# Designing a minibinder against a DUF695 domain protein

The target was the DUF695 domain-containing protein from Massilia eburnea.

Target sequence: MLSYLTAQLKYQDMPLALRVRPYAEDDEIWQRLPHLVTLTHTLEEVLSDGMPMPDYNDTLFEFDGDVHDAVLADGEVFLVETFNGRRTYYACVSSTARAEKALQGLISRYATHDLQMGGKRNHAQKFYQRYRQDFKWPIAGDT

Starting binder sequence: MRKRKNLIHLFRLHNEYGTTVVIFVVDYDEDDPELVDDAVAKAKKIKEDEGIDVIIYVYDEDDKLLDIYKFED

Here is the predicted structure of the unmutated complex.
């Protein structure tokens, strides 16, 4: 398993939870994995602040792993955002068609989950950089 | 202004072996120079209480790295 960062922040006076991969400033990953693909899970059991209820959140560990595994053939999940009743997985991928097909298979397996795909070709790096600009996590290689 | 909100961010770096480092990211603001001192105080407290390493990265308003503080033992 690769290194990752976690943070619990406030955004718009609500809790925001992040799980993110730090990449180097000049990382070559964006040349290999330029496309952004997303999977948004509208959470079924949430607290009034939009965070998942703890026992419900524990039931999501297998699904979380399956999302990462579904993308792995074509890329990787680099950000998981939990905010306002939704958990969104952001992945950088080499082929949107193959990644979306894998995620569609996952959506079919998890029929009880409210899941929606999204994405934008050639936008993974720009999205990562813009998001990092707002939350300023350290990049890989900073010592 | 957007850059004035959340001038100190705390992150936890995890690896597969359960090793964790606490990381503070501080946006330096000449109008509030105590921000770095506050982060240093929190880092010392975390190191003392939890016994894990803490690193502070300080950035200027152009997102250039100014300083690194490490609390390791």
């Amino acid at each position: 398993m690769l290194s990752y960062l976690t943070a619990q922040l406030k955004y718009q006076d609500m809790p925001l939870a992040l799980r993110v991969r730090p990449y180097a400033e000049d990382d070559e990953i964006w040349q290999r994995l330029p496309h952004l693909v997303t999977l948004t899970h509208t959470l079924e059991e949430v607290l009034s602040d939009g965070m998942p209820m703890p026992d419900y959140n524990d039931t999501l560990f297998e699904f979380d792993g399956d999302v990462h595994d579904a993308v792995l053939a074509d890329g990787e999940v680099f950000l998981v955002e939990t905010f306002n009743g939704r958990r969104t997985y952001y992945a950088c991928v080499s082929s949107t068609a193959r990644a979306e097909k894998a995620l569609q298979g996952l959506i079919s397996r998890y029929a009880t989950h409210d899941l929606q795909m999204g994405g934008k070709r050639n936008h993974a790096q720009k999205f990562y950089q813009r998001y990092r600009q707002d939350f300023k996590w350290p990049i890989a290689g900073d010592t | 202004m957007r850059k004035r909100k959340n001038l100190i961010h705390l992150f936890r770096l995890h690896n597969e072996y359960g090793t964790t480092v606490v990381i503070f990211v501080v946006d330096y603001d000449e109008d509030d120079p105590e921000l770095v001192d506050d982060a240093v105080a929190k880092a010392k407290k975390i190191k003392e209480d939890e016994g894990i390493d803490v690193i502070i990265y300080v950035y200027d308003e152009d997102d250039k790295l100014l300083d690194i503080y490490k609390f390791e033992d």

All structures and outcomes here were predicted by a model, not measured, and real binding may differ.

## The binder's strands and an adjoining loop

Variant 1 changed binder glutamate 16 to aspartate, in a loop. The starting design, the first baseline, had no reliable placement on the target, so its contacts were unknown. What the substitution did, in essence, was leave predicted binding as it was. The shorter acid only grazed target Met1 and was not kept.

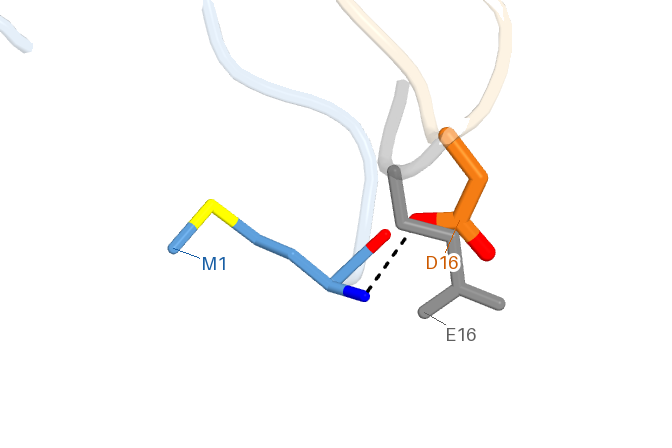
Binder glutamate 16 (gray, old) to aspartate (orange, new), with target Met1 in blue. Here and below, any dashes link polar atoms that lie close in one sampled model; the discussion ignores those that don't recur across predictions.

Variant 2 combined leucine 13 to glutamine, on the binder's first strand, with glutamate 16 to proline. Per the model, binding moved neither up nor down appreciably. The placement remained uncertain, and the baseline stood.

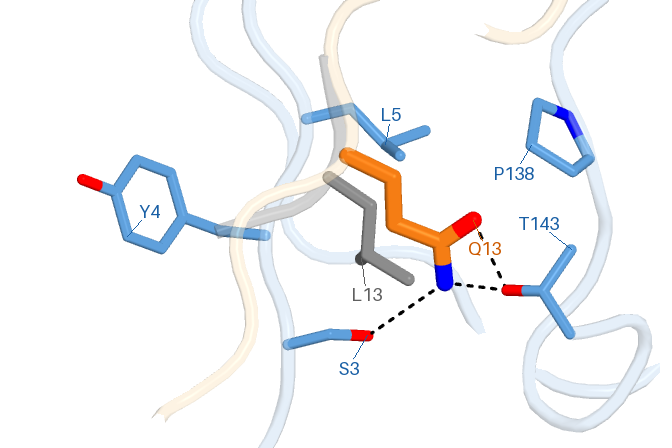
Leucine 13 to glutamine, with target Ser3, Tyr4, Leu5, Pro138 and Thr143.

Variant 3 paired leucine 13 to isoleucine with valine 25 to tyrosine, on the binder's second strand. For this pair, predicted binding went down. Without a dependable structure, contacts could not explain the loss.

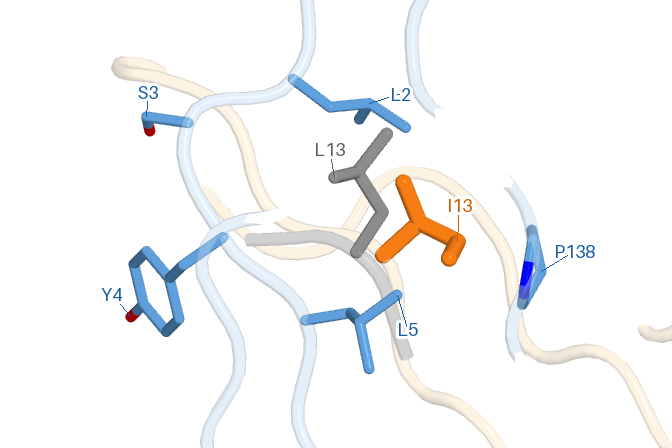
Leucine 13 to isoleucine, with target Leu2, Ser3, Tyr4, Leu5 and Pro138.

Variant 4 changed tyrosine 59 to alanine, removing a ring from the binder's third strand. Its modelled binding resembled that of the baseline. Ala59 found no lasting contact with the target, and tyrosine was retained.

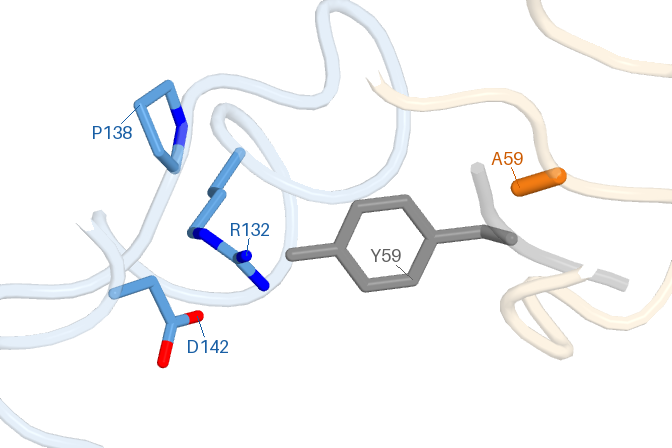
Tyrosine 59 to alanine, with target Arg132, Pro138 and Asp142.

Variant 5 changed phenylalanine 11 to tryptophan, on the binder's first strand. With this substitution, affinity was expected to rise sharply, and the variant became the baseline. Trp11 lay against target Leu5, Thr6, Ala7, Leu18, Val20, Phe135, Trp137 and Pro138, and hydrogen-bonded to the Phe135 backbone. The larger ring probably filled this mostly hydrophobic pocket better, while supplying an NH donor that phenylalanine lacks.

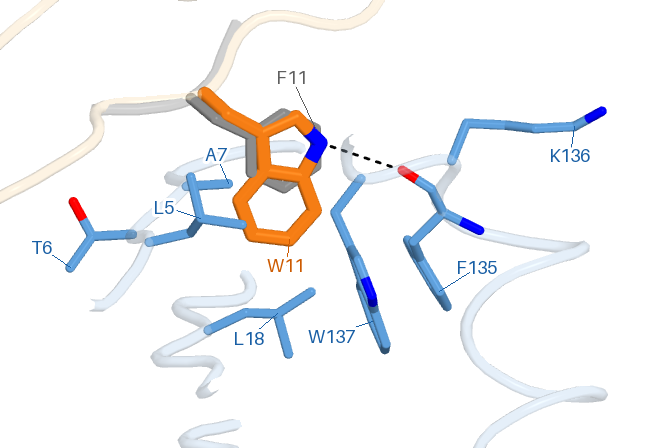
Phenylalanine 11 to tryptophan, with target Leu5, Ala7, Leu18, Phe135 and Trp137.

Variant 6 changed histidine 9 to isoleucine and leucine 13 to arginine, on either side of binder Trp11. His9 had touched target Lys136, and Leu13 target Leu5. The prediction looked like an improvement, and both substitutions were carried forward. Ile9 met target Leu9 and Phe135, while Arg13 kept the Leu5 contact and hydrogen-bonded to target Ser3 and Thr143. Either the nonpolar packing or the new polar bonds could have been responsible.

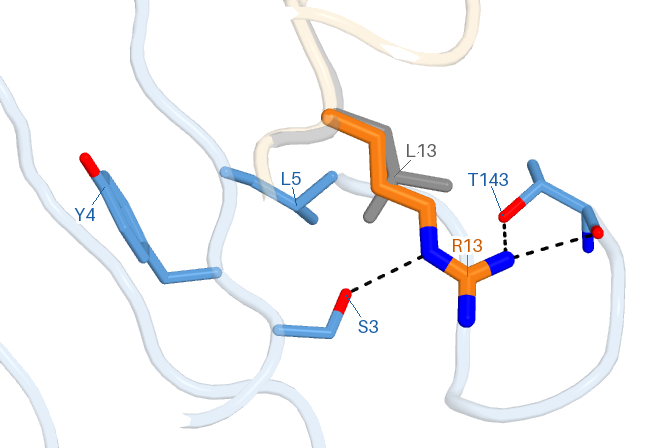
Leucine 13 to arginine, with target Ser3, Tyr4, Leu5 and Thr143.

Variant 7 changed isoleucine 23 to glutamine, where the binder's second strand had rested on target Pro138. What this did was greatly reduce predicted binding. The binder could no longer be placed reliably. A polar amide was presumably a poor partner for the proline ring, although it might also have disturbed the binder's own fold.

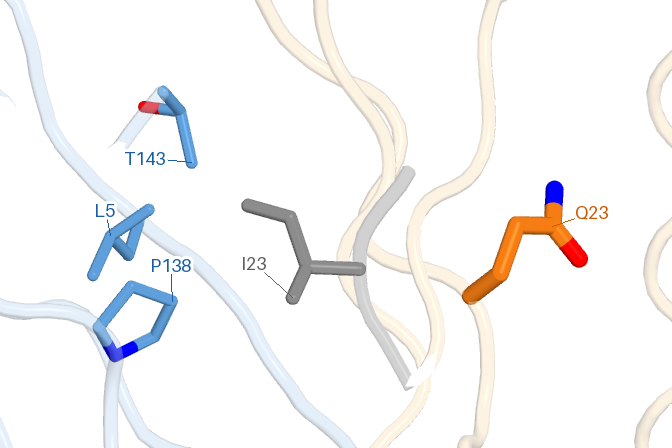
Isoleucine 23 to glutamine, laid onto the earlier design's pose, with target Leu5, Pro138 and Thr143.

## The amino terminus and the length of the first strand

Variant 8 changed binder methionine 1 to leucine and leucine 10 to valine. Met1 had touched target Tyr11, Tyr131 and Phe135, whereas Leu10 only brushed target Thr6 and Ala7. Per the model, binding moved upward, giving a new baseline.

Leu1 contacted target Tyr11, Leu16, Glu81, Phe83 and Tyr131, and Val10 stayed peripheral. Binder Trp11 recovered its bond to target Phe135, absent from the previous baseline, while binder Tyr57 lost one to target Asp142. Altered terminal packing or valine's preference for strands may have helped.

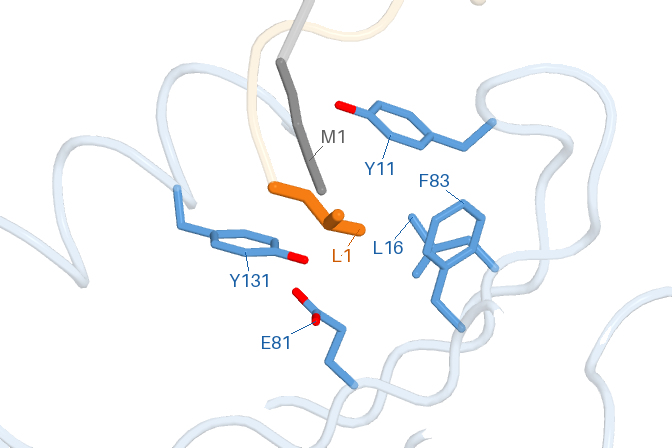
Methionine 1 to leucine, the old binder laid onto the new pose, with target Tyr11, Leu16, Glu81, Phe83 and Tyr131.

Variant 9 changed binder arginine 13 to glutamine and aspartate 63 to glutamate. In this baseline, Arg13 touched only target Leu5, and Asp63, in a loop, formed a salt bridge with target Lys136. Here, computed binding went down steeply. Gln13 touched target Leu5 and Pro138, but Glu63 lost the bridge, and binder Trp11 and Ile23 parted from target Phe135 and Pro138, respectively. Either substitution could have shifted the interface.

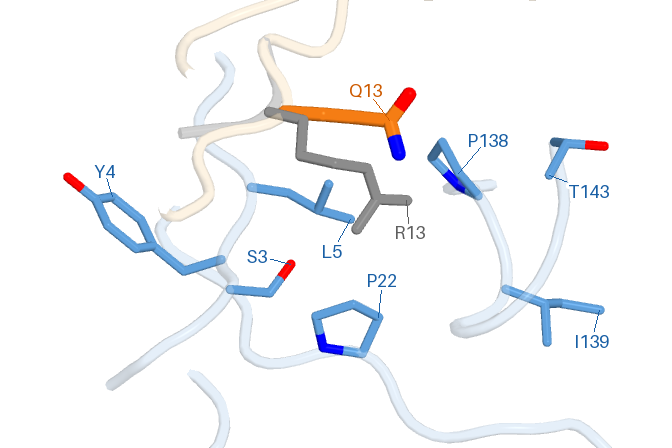
Arginine 13 to glutamine, with target Ser3, Leu5, Pro138, Ile139 and Thr143.

Variant 10 changed binder isoleucine 9 to valine and arginine 12 to tryptophan. Ile9 had leaned on target Leu9 and Phe135, and Arg12 had paired backbone to backbone with target Thr6. Predicted binding trailed far behind that of the baseline. Trp12 preserved the pairing, but Val9 merely skimmed target Ala7 and Phe135, and binder Asn6 and Trp11 lost hydrogen bonds. Valine may have been too short, though its effect was not isolated.

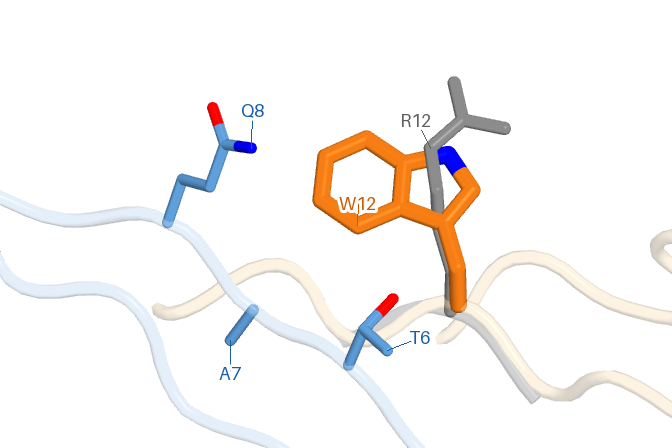
Arginine 12 to tryptophan, with target Thr6, Ala7 and Gln8.

Variant 11 changed isoleucine 9 to glutamine and tryptophan 11 to phenylalanine, replacing binder residues that had both touched target Phe135. With this pair, affinity was expected to fall sharply. Gln9 still met target Leu9 and bonded to the Lys136 backbone, but Phe11 did not reach target Leu18, Val20 or Phe135. An underfilled pocket was a likely contributor, consistent with variant 5.

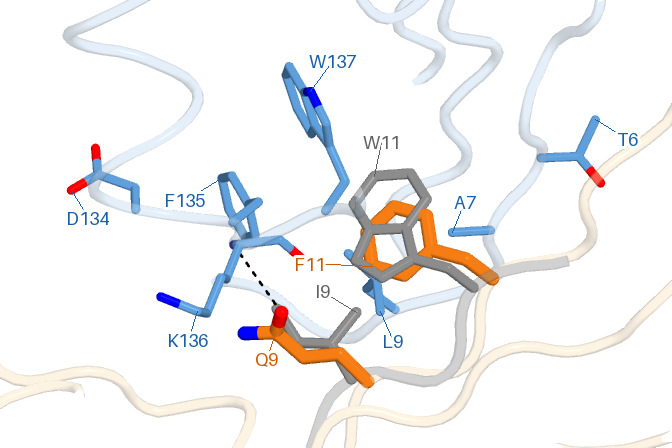
Tryptophan 11 to phenylalanine and isoleucine 9 to glutamine, with target Ala7, Leu9, Phe135, Lys136 and Trp137.

Variant 12 changed asparagine 15 to threonine, just beyond the binder's first strand, where Asn15 had scarcely reached target Met1. In the prediction, this looked like a step backward. Thr15 sat more fully against Met1, so the contacts did not explain the decline.

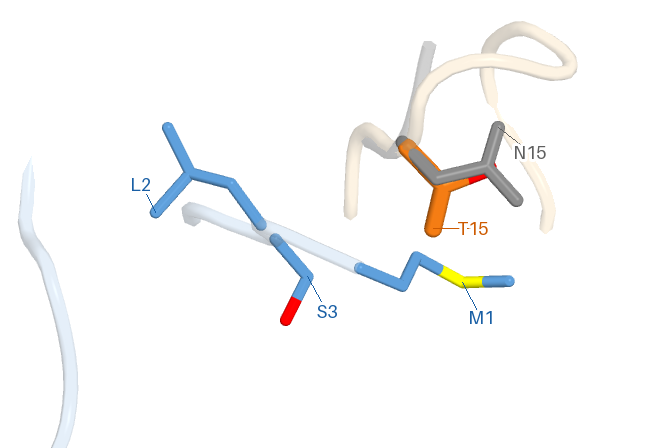
Asparagine 15 to threonine, with target Met1, Leu2 and Ser3.

Variant 13 changed binder tryptophan 11 to phenylalanine and arginine 13 to leucine. Trp11 had occupied the pocket, with Arg13 against target Leu5. What these reversions did was cut predicted binding severely. Leu13 touched target Leu5 and Thr143, but Phe11 again missed target Leu18, Val20 and Phe135. Binder Ile23 left target Pro138, and binder Asp27 lost its salt bridge to target Lys136, suggesting that the second strand had also slipped.

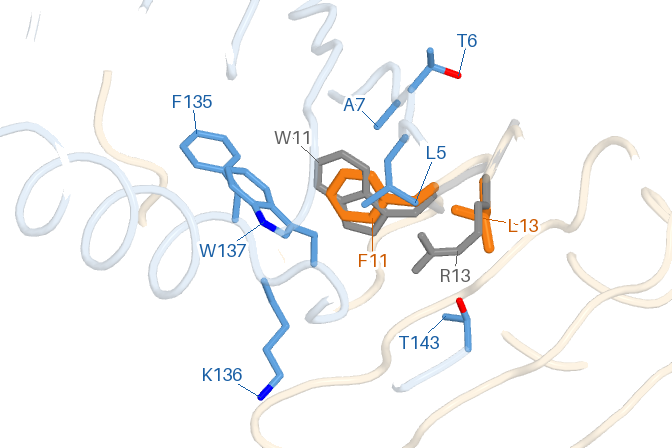
Tryptophan 11 to phenylalanine and arginine 13 to leucine, with target Leu5, Ala7, Phe135, Lys136, Trp137 and Thr143.

Variant 14 repeated both reversions and added leucine 1 to methionine, where the binder had covered the patch around target Tyr11. Per the model, binding moved downward from the baseline, though less than in variant 13. Met1 made no stable contact, and Leu13 touched target Leu5. Phe11 reached target Phe135 this time, but still lacked the hydrogen bond and missed Leu18 and Val20, again pointing to a poorly filled pocket.

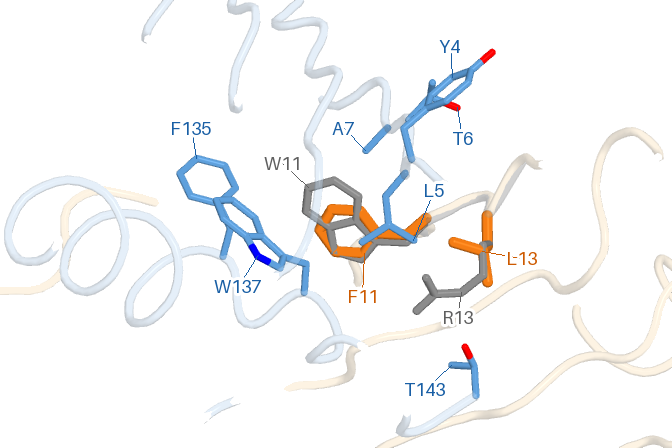
Tryptophan 11 to phenylalanine and arginine 13 to leucine, with target Tyr4, Leu5, Ala7, Phe135, Trp137 and Thr143.

## The amino-terminal loop and the strand that follows

Variant 15 changed binder arginine 4 to aspartate, lysine 5 to arginine and asparagine 6 to aspartate. Arg4 had touched target Tyr11 and Phe135, near the like charge of Lys136. Lys5 had no consistent partner, and Asn6 had bonded to the backbone of target Lys10. For this set, predicted binding went up, and all three entered the baseline.

Asp4 and Asp6 paired backbone to backbone with target Gln12 and Lys10, respectively. Arg5 lay across target Leu9, Tyr11 and Phe135 and bonded to the Asp134 backbone, although it too sat near Lys136. Binder Leu1 gave up contacts, while binder Tyr59 gained one with target Lys136. The extended backbone pairing may have outweighed the losses, but no single substitution could be credited.

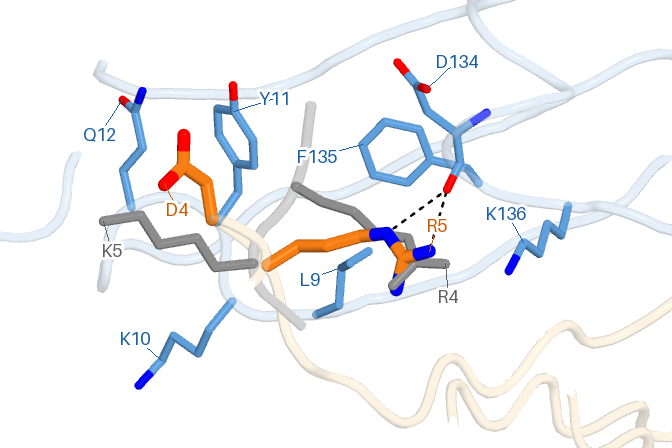
Arginine 4 to aspartate and lysine 5 to arginine, the old binder laid onto the new pose, with target Leu9, Tyr11, Gln12, Asp134, Phe135 and Lys136.

Variant 16 changed binder arginine 5 to lysine and arginine 12 to lysine. The former had covered target Leu9, Tyr11 and Phe135, and the latter had paired with target Thr6. Modelled binding trailed that of the baseline. Both lysines kept the charge and contacts of the arginines, leaving the loss unexplained.

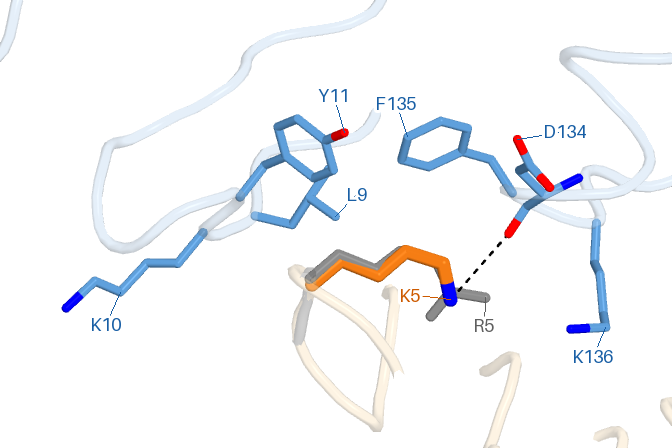
Arginine 5 to lysine, with target Leu9, Tyr11, Asp134, Phe135 and Lys136.

Variant 17 changed binder arginine 5 to phenylalanine and arginine 13 to leucine. In this baseline both arginines bonded to the target's backbone, Arg5 at Asp134 and Arg13 at Ile139 and Asp142. With these substitutions, affinity was expected to fall steeply. Phe5 and Leu13 still lay against the target but made none of those bonds, and binder Trp11 lost its packing against target Phe135. Nonpolar contact apparently could not replace arginine's hydrogen bond donors at one or both sites.

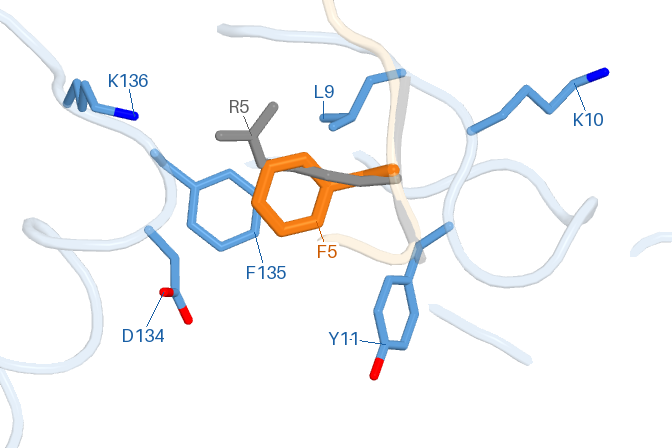
Arginine 5 to phenylalanine, with target Leu9, Tyr11, Asp134, Phe135 and Lys136.

Variant 18 changed binder aspartate 6 to asparagine and arginine 13 to leucine. Asp6 had engaged target Leu9 and Lys10, and Arg13 target Ser3, Leu5, Ile139 and Asp142. The prediction looked like a large step backward. Asn6 kept a hydrogen bond to target Lys10 but not the backbone pairing, and Leu13 touched only target Leu5. Binder Asp4 and Arg5 also lost contacts as Leu1 regained its own, suggesting that the loop had returned toward its earlier arrangement.

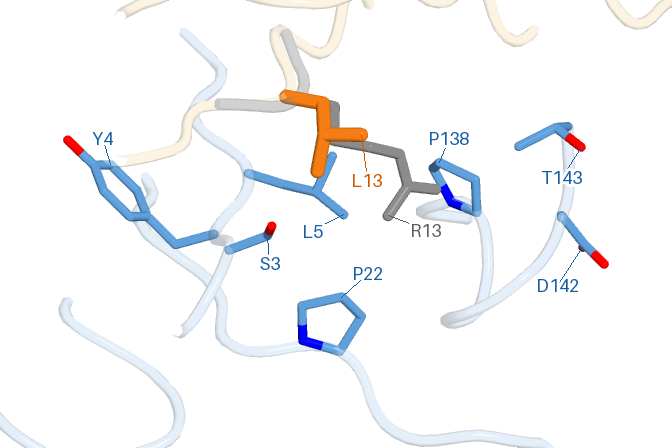
Arginine 13 to leucine, with target Ser3, Leu5, Pro138, Asp142 and Thr143.

## The whole interface

The best design was variant 15, which also carried the substitutions of variants 5, 6 and 8. It was predicted to bind far better than the starting design, through a confidently modelled interface.

Final binder sequence: LRKDRDLIIVWRRHNEYGTTVVIFVVDYDEDDPELVDDAVAKAKKIKEDEGIDVIIYVYDEDDKLLDIYKFED

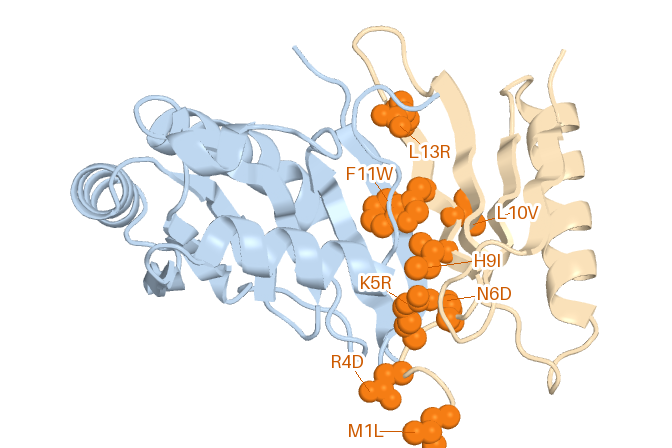
The final complex, with the target pale blue, the binder pale orange and side chains that differ from the start as orange spheres.

Above all, the predictions favored tryptophan at binder position 11, filling the target pocket lined by Leu5, Leu18, Val20, Phe135 and Trp137. Around it they favored isoleucine at position 23, against target Pro138, and probably at position 9, against target Leu9 and Phe135.

Binder residues 4, 6, 12 and 14 paired with the target backbone at Gln12, Lys10, Thr6 and Tyr4, respectively. The favored design had aspartates at positions 4 and 6, and arginines, able both to pack and to donate hydrogen bonds, at 5 and 13. Binder Asp27 and Asp63 answered the charge of target Lys136. None of these side chains was tested alone, so these preferences were less certain.

The predictions disfavored a smaller ring at binder position 11, glutamine at 23 and threonine at 15. They also disfavored combinations that made position 9 shorter or polar, or that replaced Arg5, Arg12 or Arg13.